Side-chain replacements in a minibinder against a hydrogenase maturation protease

The target is a bacterial hydrogenase maturation protease.

Target sequence: MTMRTLIAGFGNVLLSDDGFGVEVVKRLAGSALPAHVETMDVGIGGMDLVLRLMEGFEAIIVVDAVSRGESPGTLYCFAPDAADIHLGAGERIYPHFAEPTRSMKLASVLGYLPDNVTVVGCEPASCELGMSLTHAVDTAADRAVETICKMVGYAG

Starting minibinder: MISLKDALELMVEQYEESFNEEAFLKFLKALIKKFRRQGDDDEVEYFEDAENFDEAYEAVLEYIENN

Modelled complex:
């Protein structure tokens, strides 16, 4: 059964590895994805994600930097509980940046968050000012693309 | 079960990150529709008369403050 799926990339591309989610989505846009799979560069625009979900999706894959204290480049793949969603750039407060947790909570409240939610996260090495991923996270981005393609299948 | 106040607070938080007025209005309309289906017509009717973002945003903030 094919599920209309949105792959949403979060993060600030001006903060090095915090751009992981956006970079993964950019690489996926160059891939042969199934027709029922769409990508979205959310960046820091979480409200735009909610608007997109109001068009109706059966699944969402959230791609974001996730700090859990593992080695940089470590990939995470998990299904969050909507009541306990804690996503984004770890424990720091970023008042001007998007936070997937709040976006997904709002989508859920409005009745547009799909039941099938998966997070593909990567442990950052650096979120200092910079426009490119560190080597460890850049390598992990390719692995994340491969993982996501397996989740949604290839065109064909 | 989330309250109307909690839902409106989430909307304000999202607005403060994006500053997308059109999205805010669409979310408010969707929220009104959802709560009306639940039988909470009186609470959400307060917001239906807003003619622009400024009126809607002020009404939302006032509701949050008073509830």
């Amino acid at each position: 059964m094919t599920m209309r799926t949105l792959i949403a990339g979060f993060g600030n591309v001006l903060l090095s590895d915090d751009g992981f989610g956006v970079e993964v989505v950019k690489r996926l846009a160059g891939s042969a994805l199934p027709a029922h799979v769409e990508t979205m560069d959310v960046g820091i625009g979480g409200m735009d994600l909610v608007l997109r979900l109001m068009e109706g999706f059966e699944a969402i894959i959230v791609v974001d930097a996730v700090s859990r204290g593992e080695s940089p480049g470590t990939l995470y793949c998990f299904a969050p509980d909507a009541a306990d969603i804690h996503l984004g750039a770890g424990e720091r407060i970023y008042p001007h940046f998007a936070e997937p947790t709040r976006s997904m909570k709002l989508a859920s409240v409005l009745g547009y968050l799909p039941d099938n939610v998966t997070v593909v996260g990567c442990e950052p090495a650096s979120c200092e000012l910079g426009m490119s991923l560190t080597h460890a996270v850049d390598t992990a981005a390719d692995r994340a693309v491969e993982t996501i393609c397996k989740m949604v299948g290839y065109a064909g | 079960m989330i309250s109307l106040k909690d839902a409106l607070e989430l909307m304000v938080e999202q607005y403060e990150e994006s500053f997308n007025e059109e999205a805010f209005l669409k979310f408010l309309k969707a929220l009104i529709k959802k709560f009306r289906r639940q039988g909470d017509d009186d609470e959400v009717e307060y917001f239906e008369d807003a003619e622009n973002f400024d009126e809607a945003y002020e009404a939302v903030l006032e509701y949050i403050e008073n509830n």

Every structure, and every gain, loss or neutral effect, is computed rather than measured.

Trial 1. Ile2Thr/Asn20Arg/Phe27Ser alters the starting binder, the first parent. Its Ile2 touches target Val109, Asn20 touches target Met47, and Phe27 lies among target Met47, Val50, Leu51, Met54, Leu106 and Leu110. With these replacements, predicted binding falls sharply. No reliable pose emerges, plausibly because a small, polar serine leaves that hydrophobic patch uncovered.

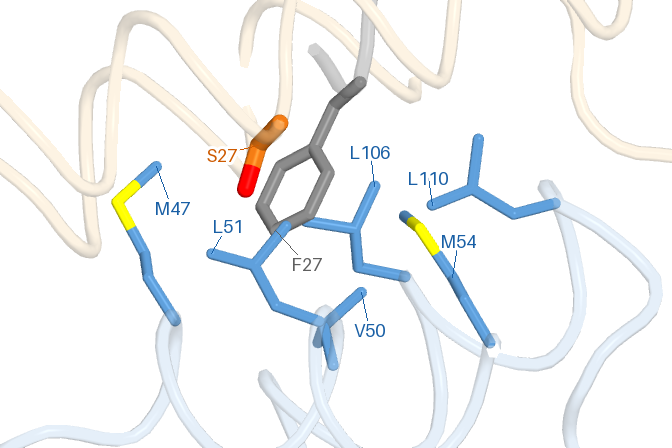
Phe27Ser beside target Met47, Val50, Leu51, Met54, Leu106 and Leu110, with the old side chain gray, the new one orange and target residues blue. The close-ups each come from a single predicted structure, whose polar contacts are dashed; the text counts only contacts that most of the models share.

Trial 2. Ala7Met/Glu17Thr/Asn20Leu replaces an alanine grazing target Leu106 and Val109, a glutamate salt-bridged to target Arg102 but near Glu99, and the asparagine beside target Met47. The combination strongly disfavors predicted binding. Its placement is uncertain, so crowding at position 7 and the missing salt bridge are only possible causes.

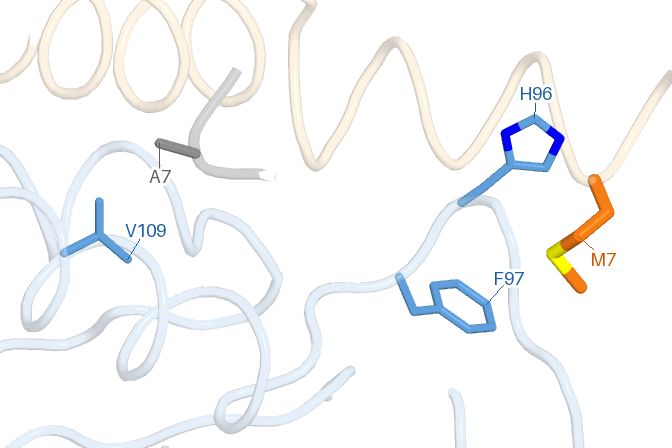
Ala7Met, laid onto the parent's pose, near target His96, Phe97 and Val109.

Trial 3. Leu10Glu/Phe27Asp/Ala30Gly changes the leucine against target Lys105 and Leu106, the phenylalanine in the hydrophobic patch, and an alanine brushing target Met54 and Leu110. Relative to the parent, this makes a far poorer predicted binder, without a dependable pose. Burying carboxylates is probably costly, and glycine may weaken the second helix.

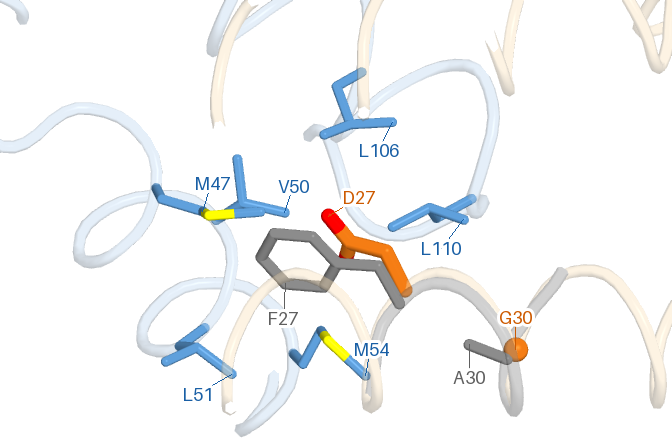
Phe27Asp/Ala30Gly, laid onto the parent's pose, near target Met47, Met54 and Leu110.

Trial 4. In Glu16Tyr/Lys26Arg/Lys34Arg, the original Glu16 has no steady contact, Lys26 skims target Leu51 and Met54, and Lys34 rests on target Val109 and Leu110. Predicted binding is essentially unchanged. Arg26 meets target Leu51, while Arg34 touches target Gly111 and hydrogen-bonds to the backbone of Ser108 and Val109. Such peripheral bonds may barely repay the water they displace. The parent stays.

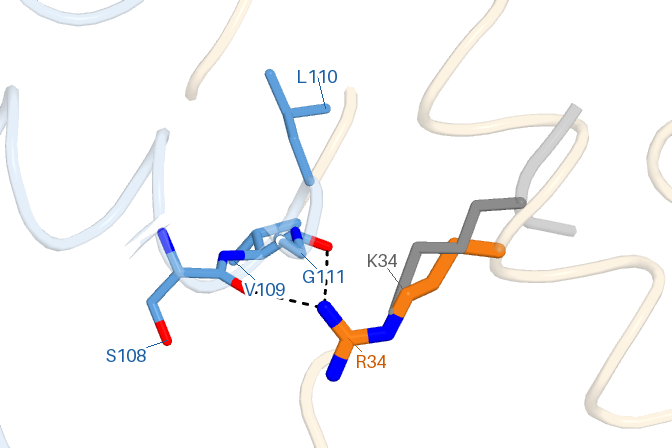
Lys34Arg beside target Ser108, Val109, Leu110 and Gly111.

Trial 5. Ala30Ile enlarges a second-helix residue that only just reaches target Met54 and Leu110. Predicted binding goes up. Ile30 settles against both, and binder Lys26 gains contact with target Met54. This lone replacement probably fills spare room at the patch's edge with nonpolar surface. The variant becomes the parent.

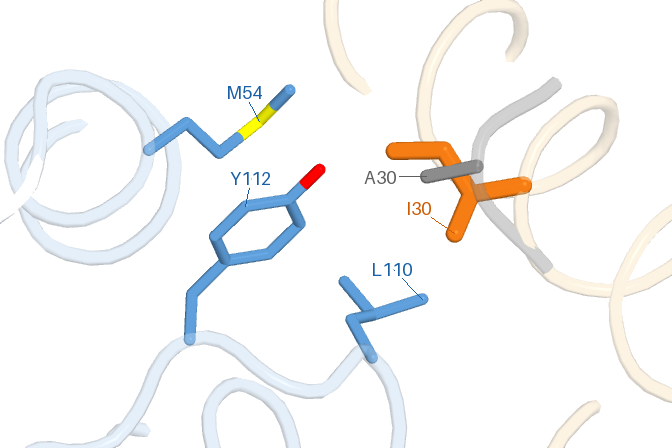
Ala30Ile beside target Met54, Leu110 and Tyr112.

Trial 6. Glu13Tyr/Phe27Tyr replaces a glutamate grazing target Arg102 and adds a hydroxyl to the ring in the patch. The pair disfavors predicted binding. Tyr13 hydrogen-bonds to target Arg102, and Tyr27 keeps the ring's contacts while bonding to the backbone of target Met47 and Leu51. However, binder Met11, Gln14 and Glu17 lose links to target Leu106, Ser103 and Arg102, respectively. The new bonds seem to come at the expense of the first helix's fit.

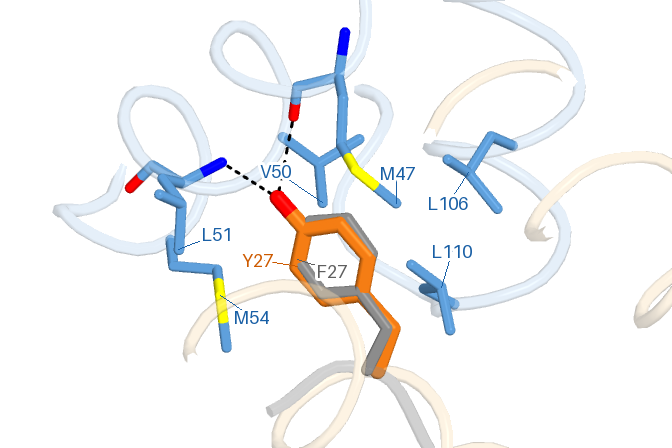
Phe27Tyr among target Met47, Val50, Leu51, Met54, Leu106 and Leu110.

Trial 7. Tyr15Phe/Ser18Leu/Phe27Ser changes two residues touching target Met47, along with the ring in the patch. The result is a much poorer predicted binder than the parent, with no trustworthy pose. The replacement shared with trial 1, Phe27Ser, is the likeliest cause, though it is never tested alone.

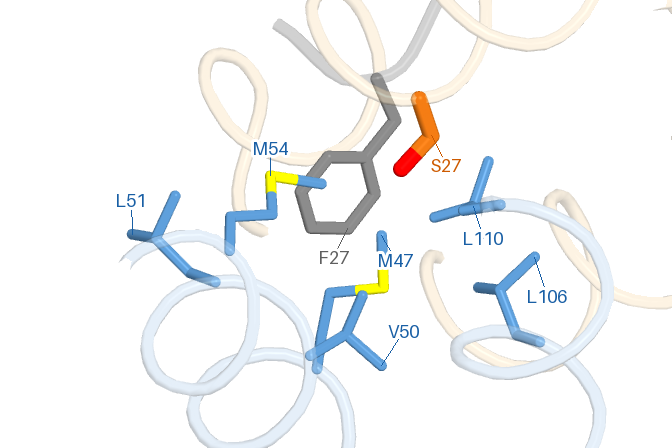
Phe27Ser among target Met47, Val50, Leu51, Met54, Leu106 and Leu110.

Trial 8. Met11Leu/Gln14Glu acts on the first helix. Met11 touches target Leu106, while Gln14 lies against target Met47, Arg102, Ser103 and Leu106, hydrogen-bonding to Ser103 and the Met47 backbone. Predicted binding improves. Glu14 keeps the Ser103 bond, reaches target Gly46 and forms a salt bridge with Arg102, while Leu11 makes only light contact. Binder Glu17 also no longer sits close to the like-charged target Glu99. Better charge pairing is a likely reason, and both replacements enter the parent.

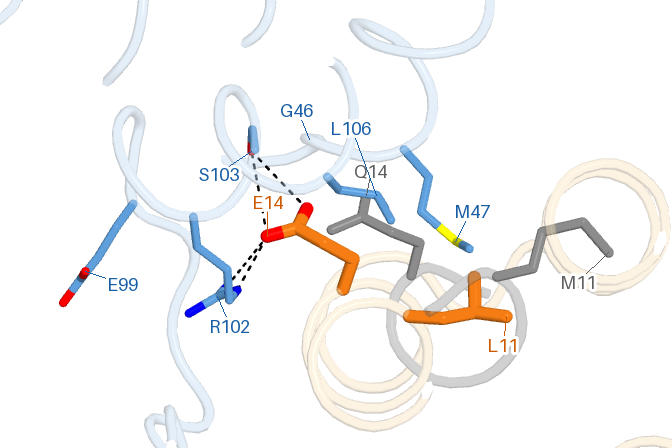
Met11Leu/Gln14Glu near target Gly46, Met47, Glu99, Arg102, Ser103 and Leu106.

Trial 9. Glu17Ile/Phe27Met/Lys34Arg replaces the patch's phenylalanine, a glutamate now only skirting target Ile44, Arg102 and nearby residues, and a lysine brushing target Val109 and Leu110. Binding is predicted to rise. Met27 keeps the ring's partners except target Leu106, which binder Leu11 now meets. Arg34 hydrogen-bonds to the target's Val109 backbone, Glu14 gains a bond to its Ser103 backbone, and Ile17 makes little contact. Flexible methionine may let the helices settle better, but credit cannot be apportioned. All three replacements are carried forward.

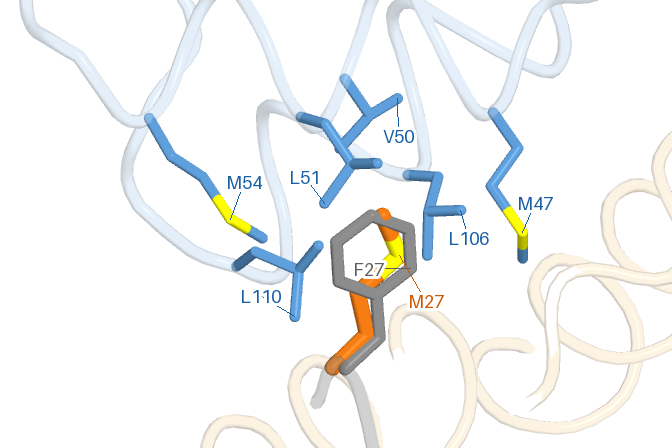
Phe27Met among target Met47, Val50, Leu51, Met54, Leu106 and Leu110.

Trial 10. Leu31Met/Ile32Val exchanges a leucine resting on target Val109 and Leu110 and an isoleucine with no steady contact. The pair has a neutral influence on predicted binding. Met31 keeps the same partners, suggesting that either nonpolar side chain serves, and Val32 stays clear. The parent is retained.

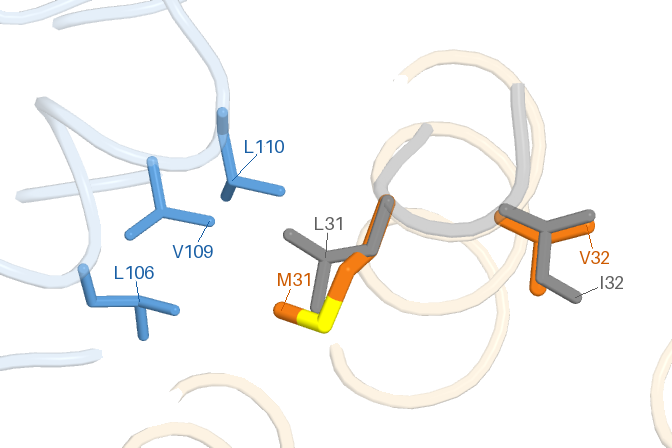
Leu31Met/Ile32Val near target Leu106, Val109 and Leu110.

Trial 11. Ile2Phe/Glu14Gln enlarges the residue on target Val109 and neutralizes the glutamate bonded to target Met47, Arg102 and Ser103. This makes a far weaker predicted binder than the parent. Phe2 additionally reaches target Leu87. Gln14 keeps the Met47 backbone bond but loses Arg102 and Ser103, while binder Glu13 takes over the salt bridge. With trial 8, this suggests that a carboxylate at position 14 matters, although Phe2 may share the blame.

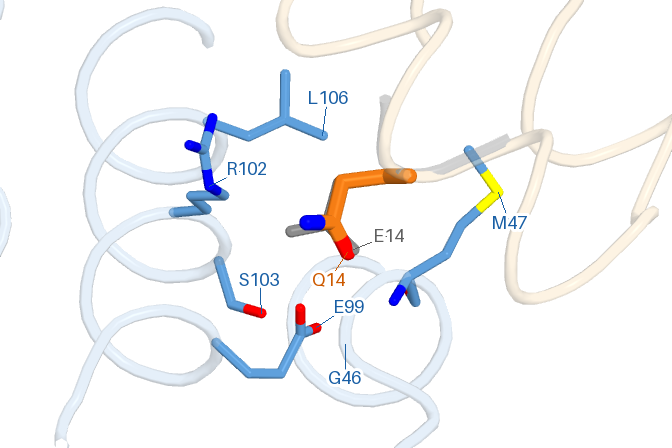
Glu14Gln near target Gly46, Met47, Glu99, Arg102, Ser103 and Leu106.

Trial 12. Glu58Ser shortens a fourth-helix residue that has no steady target contact. Predicted binding is about the same. Serine likewise stays out of reach, which probably explains the indifference, and the parent stands.

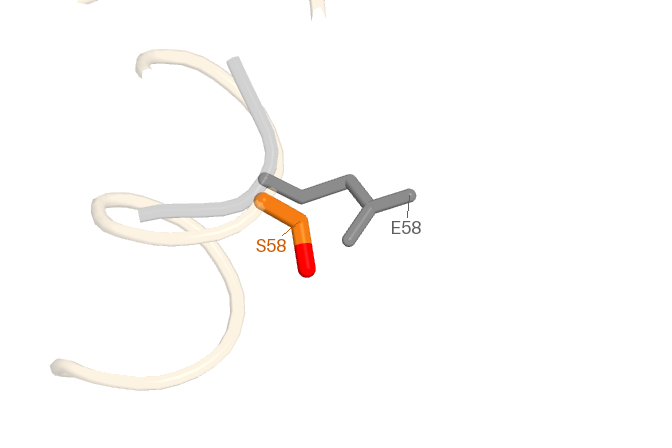
Glu58Ser, with no target residue close enough to draw.

Trial 13. Ala50Leu/Glu51Thr alters two binder loop residues, neither in steady contact with the target. Predicted binding stays put. The new side chains find no partners either, so the interface presumably goes undisturbed. Neither replacement is kept.

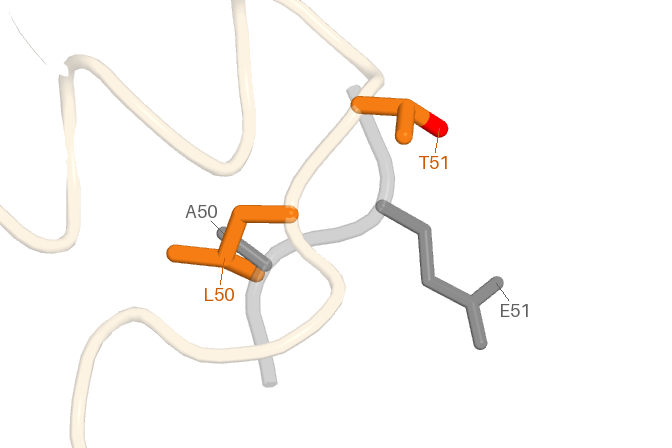
Ala50Leu/Glu51Thr, with no target residue close enough to draw.

Trial 14. Leu10Gln/Ala23Ser replaces the leucine against target Arg102, Lys105 and Leu106 and the alanine against target Met47 and Leu51. The pair heavily disfavors predicted binding, leaving the pose unresolved. Both replacements probably put polar groups against nonpolar surface, including the hydrocarbon stems of the target's arginine and lysine.

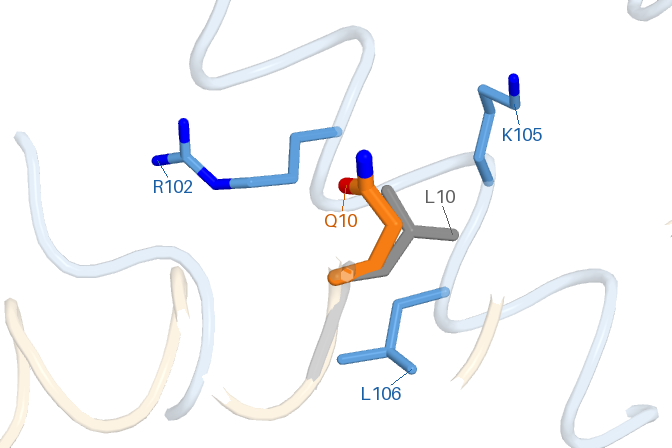
Leu10Gln, laid onto the parent's pose, near target Arg102, Lys105 and Leu106.

Trial 15. Leu10Phe/Glu14Trp puts aromatic rings in place of that same leucine and the glutamate paired with target Arg102 and Ser103. The variant is predicted to bind far more poorly than the parent. The pose shifts: Phe10 takes over the target surface Glu14 occupied, from Gly46 and Met47 to Arg102, Ser103 and Leu106, while Trp14 moves off to hydrogen-bond with target Asp48. The rings appear too bulky for the original arrangement and cannot reproduce the glutamate's bonds.

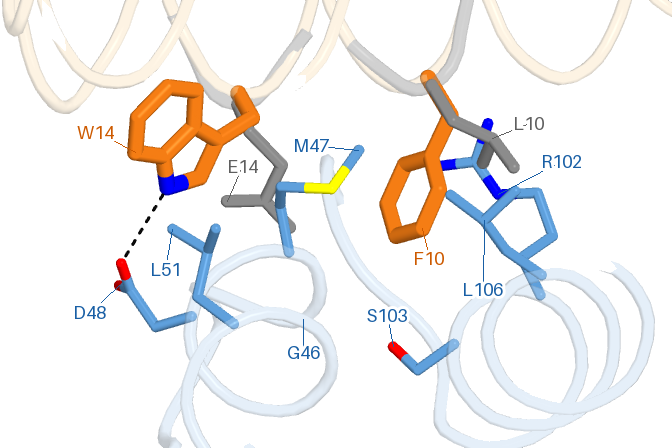
Leu10Phe/Glu14Trp, with the old binder laid onto the new pose, near target Met47, Asp48, Arg102, Ser103 and Leu106.

Trial 16. Ser18Tyr/Asn20Leu changes a serine touching target Met47 and a loop asparagine grazing target Met47, Asp48 and Leu51. Predicted binding is greatly reduced. Both new residues contact target Met47, and Tyr18 reaches Gly45, but binder Glu14 loses its hydrogen bonds to target Ser103. Added bulk may pry that anchor loose, or the loop may need its asparagine.

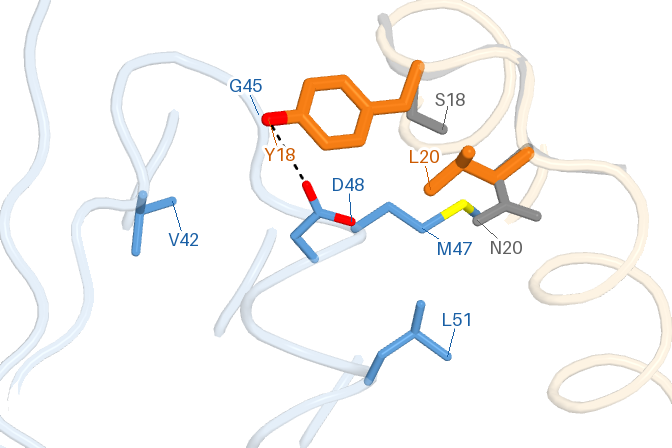
Ser18Tyr/Asn20Leu near target Val42, Gly45, Met47, Asp48 and Leu51.

Trial 17. Leu10Tyr/Ala23Tyr enlarges the leucine beside target Arg102, Lys105 and Leu106 and the alanine facing target Met47 and Leu51. Predicted binding drops steeply, and no credible pose is found. Crowding is plausible. Alongside trials 3, 14 and 15, this suggests that both size and polarity matter at these sites, though neither position is changed alone.

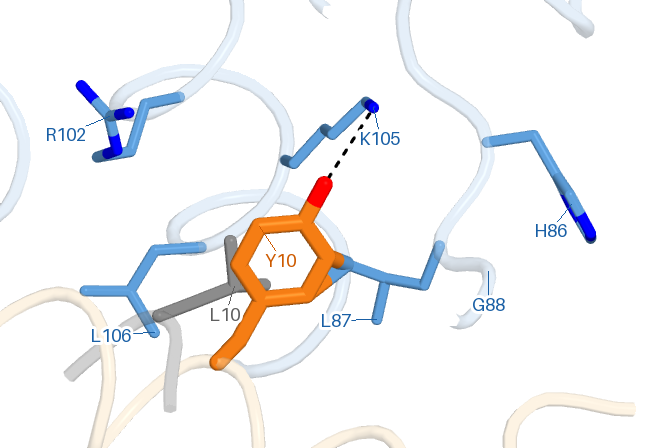
Leu10Tyr, laid onto the parent's pose, near target His86, Leu87, Arg102, Lys105 and Leu106.

The best design is that of trial 9, carrying Met11Leu/Gln14Glu/Glu17Ile/Phe27Met/Ala30Ile/Lys34Arg. It has a confidently modelled interface and is predicted to bind far better than the starting binder.

Final minibinder: MISLKDALELLVEEYEISFNEEAFLKMLKILIKRFRRQGDDDEVEYFEDAENFDEAYEAVLEYIENN

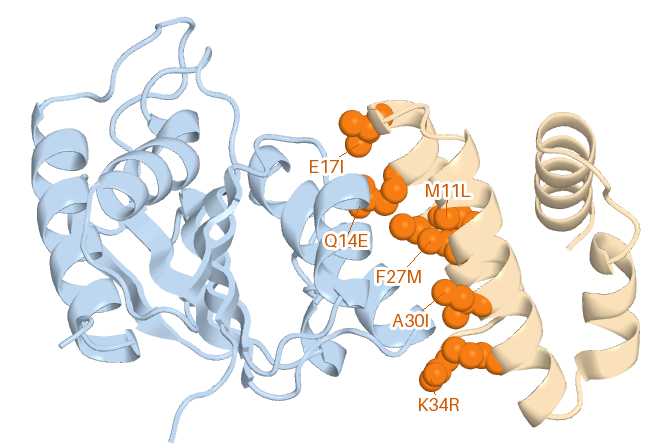
The final complex, with the target pale blue, the binder pale orange and side chains differing from the start as orange spheres.

The predictions favor nonpolar cover for the target's patch of Met47, Val50, Leu51, Met54, Leu106, Val109 and Leu110. The binder's second helix supplies it with small Ala23, a large hydrophobe at 27 (methionine in the best design), isoleucine at 30, and leucine or methionine at 31. On the first helix, they favor leucine at 10 and glutamate at 14, which pairs with target Arg102 and hydrogen-bonds to Ser103 and the Met47 backbone. Arg34 can reach the target's backbone at the rim, though its own benefit is unproven.

Judging from combined replacements, the predictions disfavor polar or charged side chains at binder positions 10, 23 and 27, aromatic bulk at 10, 14, 18 and 23, and loss of the charge at 14. Every variant replacing Asn20 also fares much worse, whereas the changes at 32, 50, 51 and 58, away from the interface, make little predicted difference.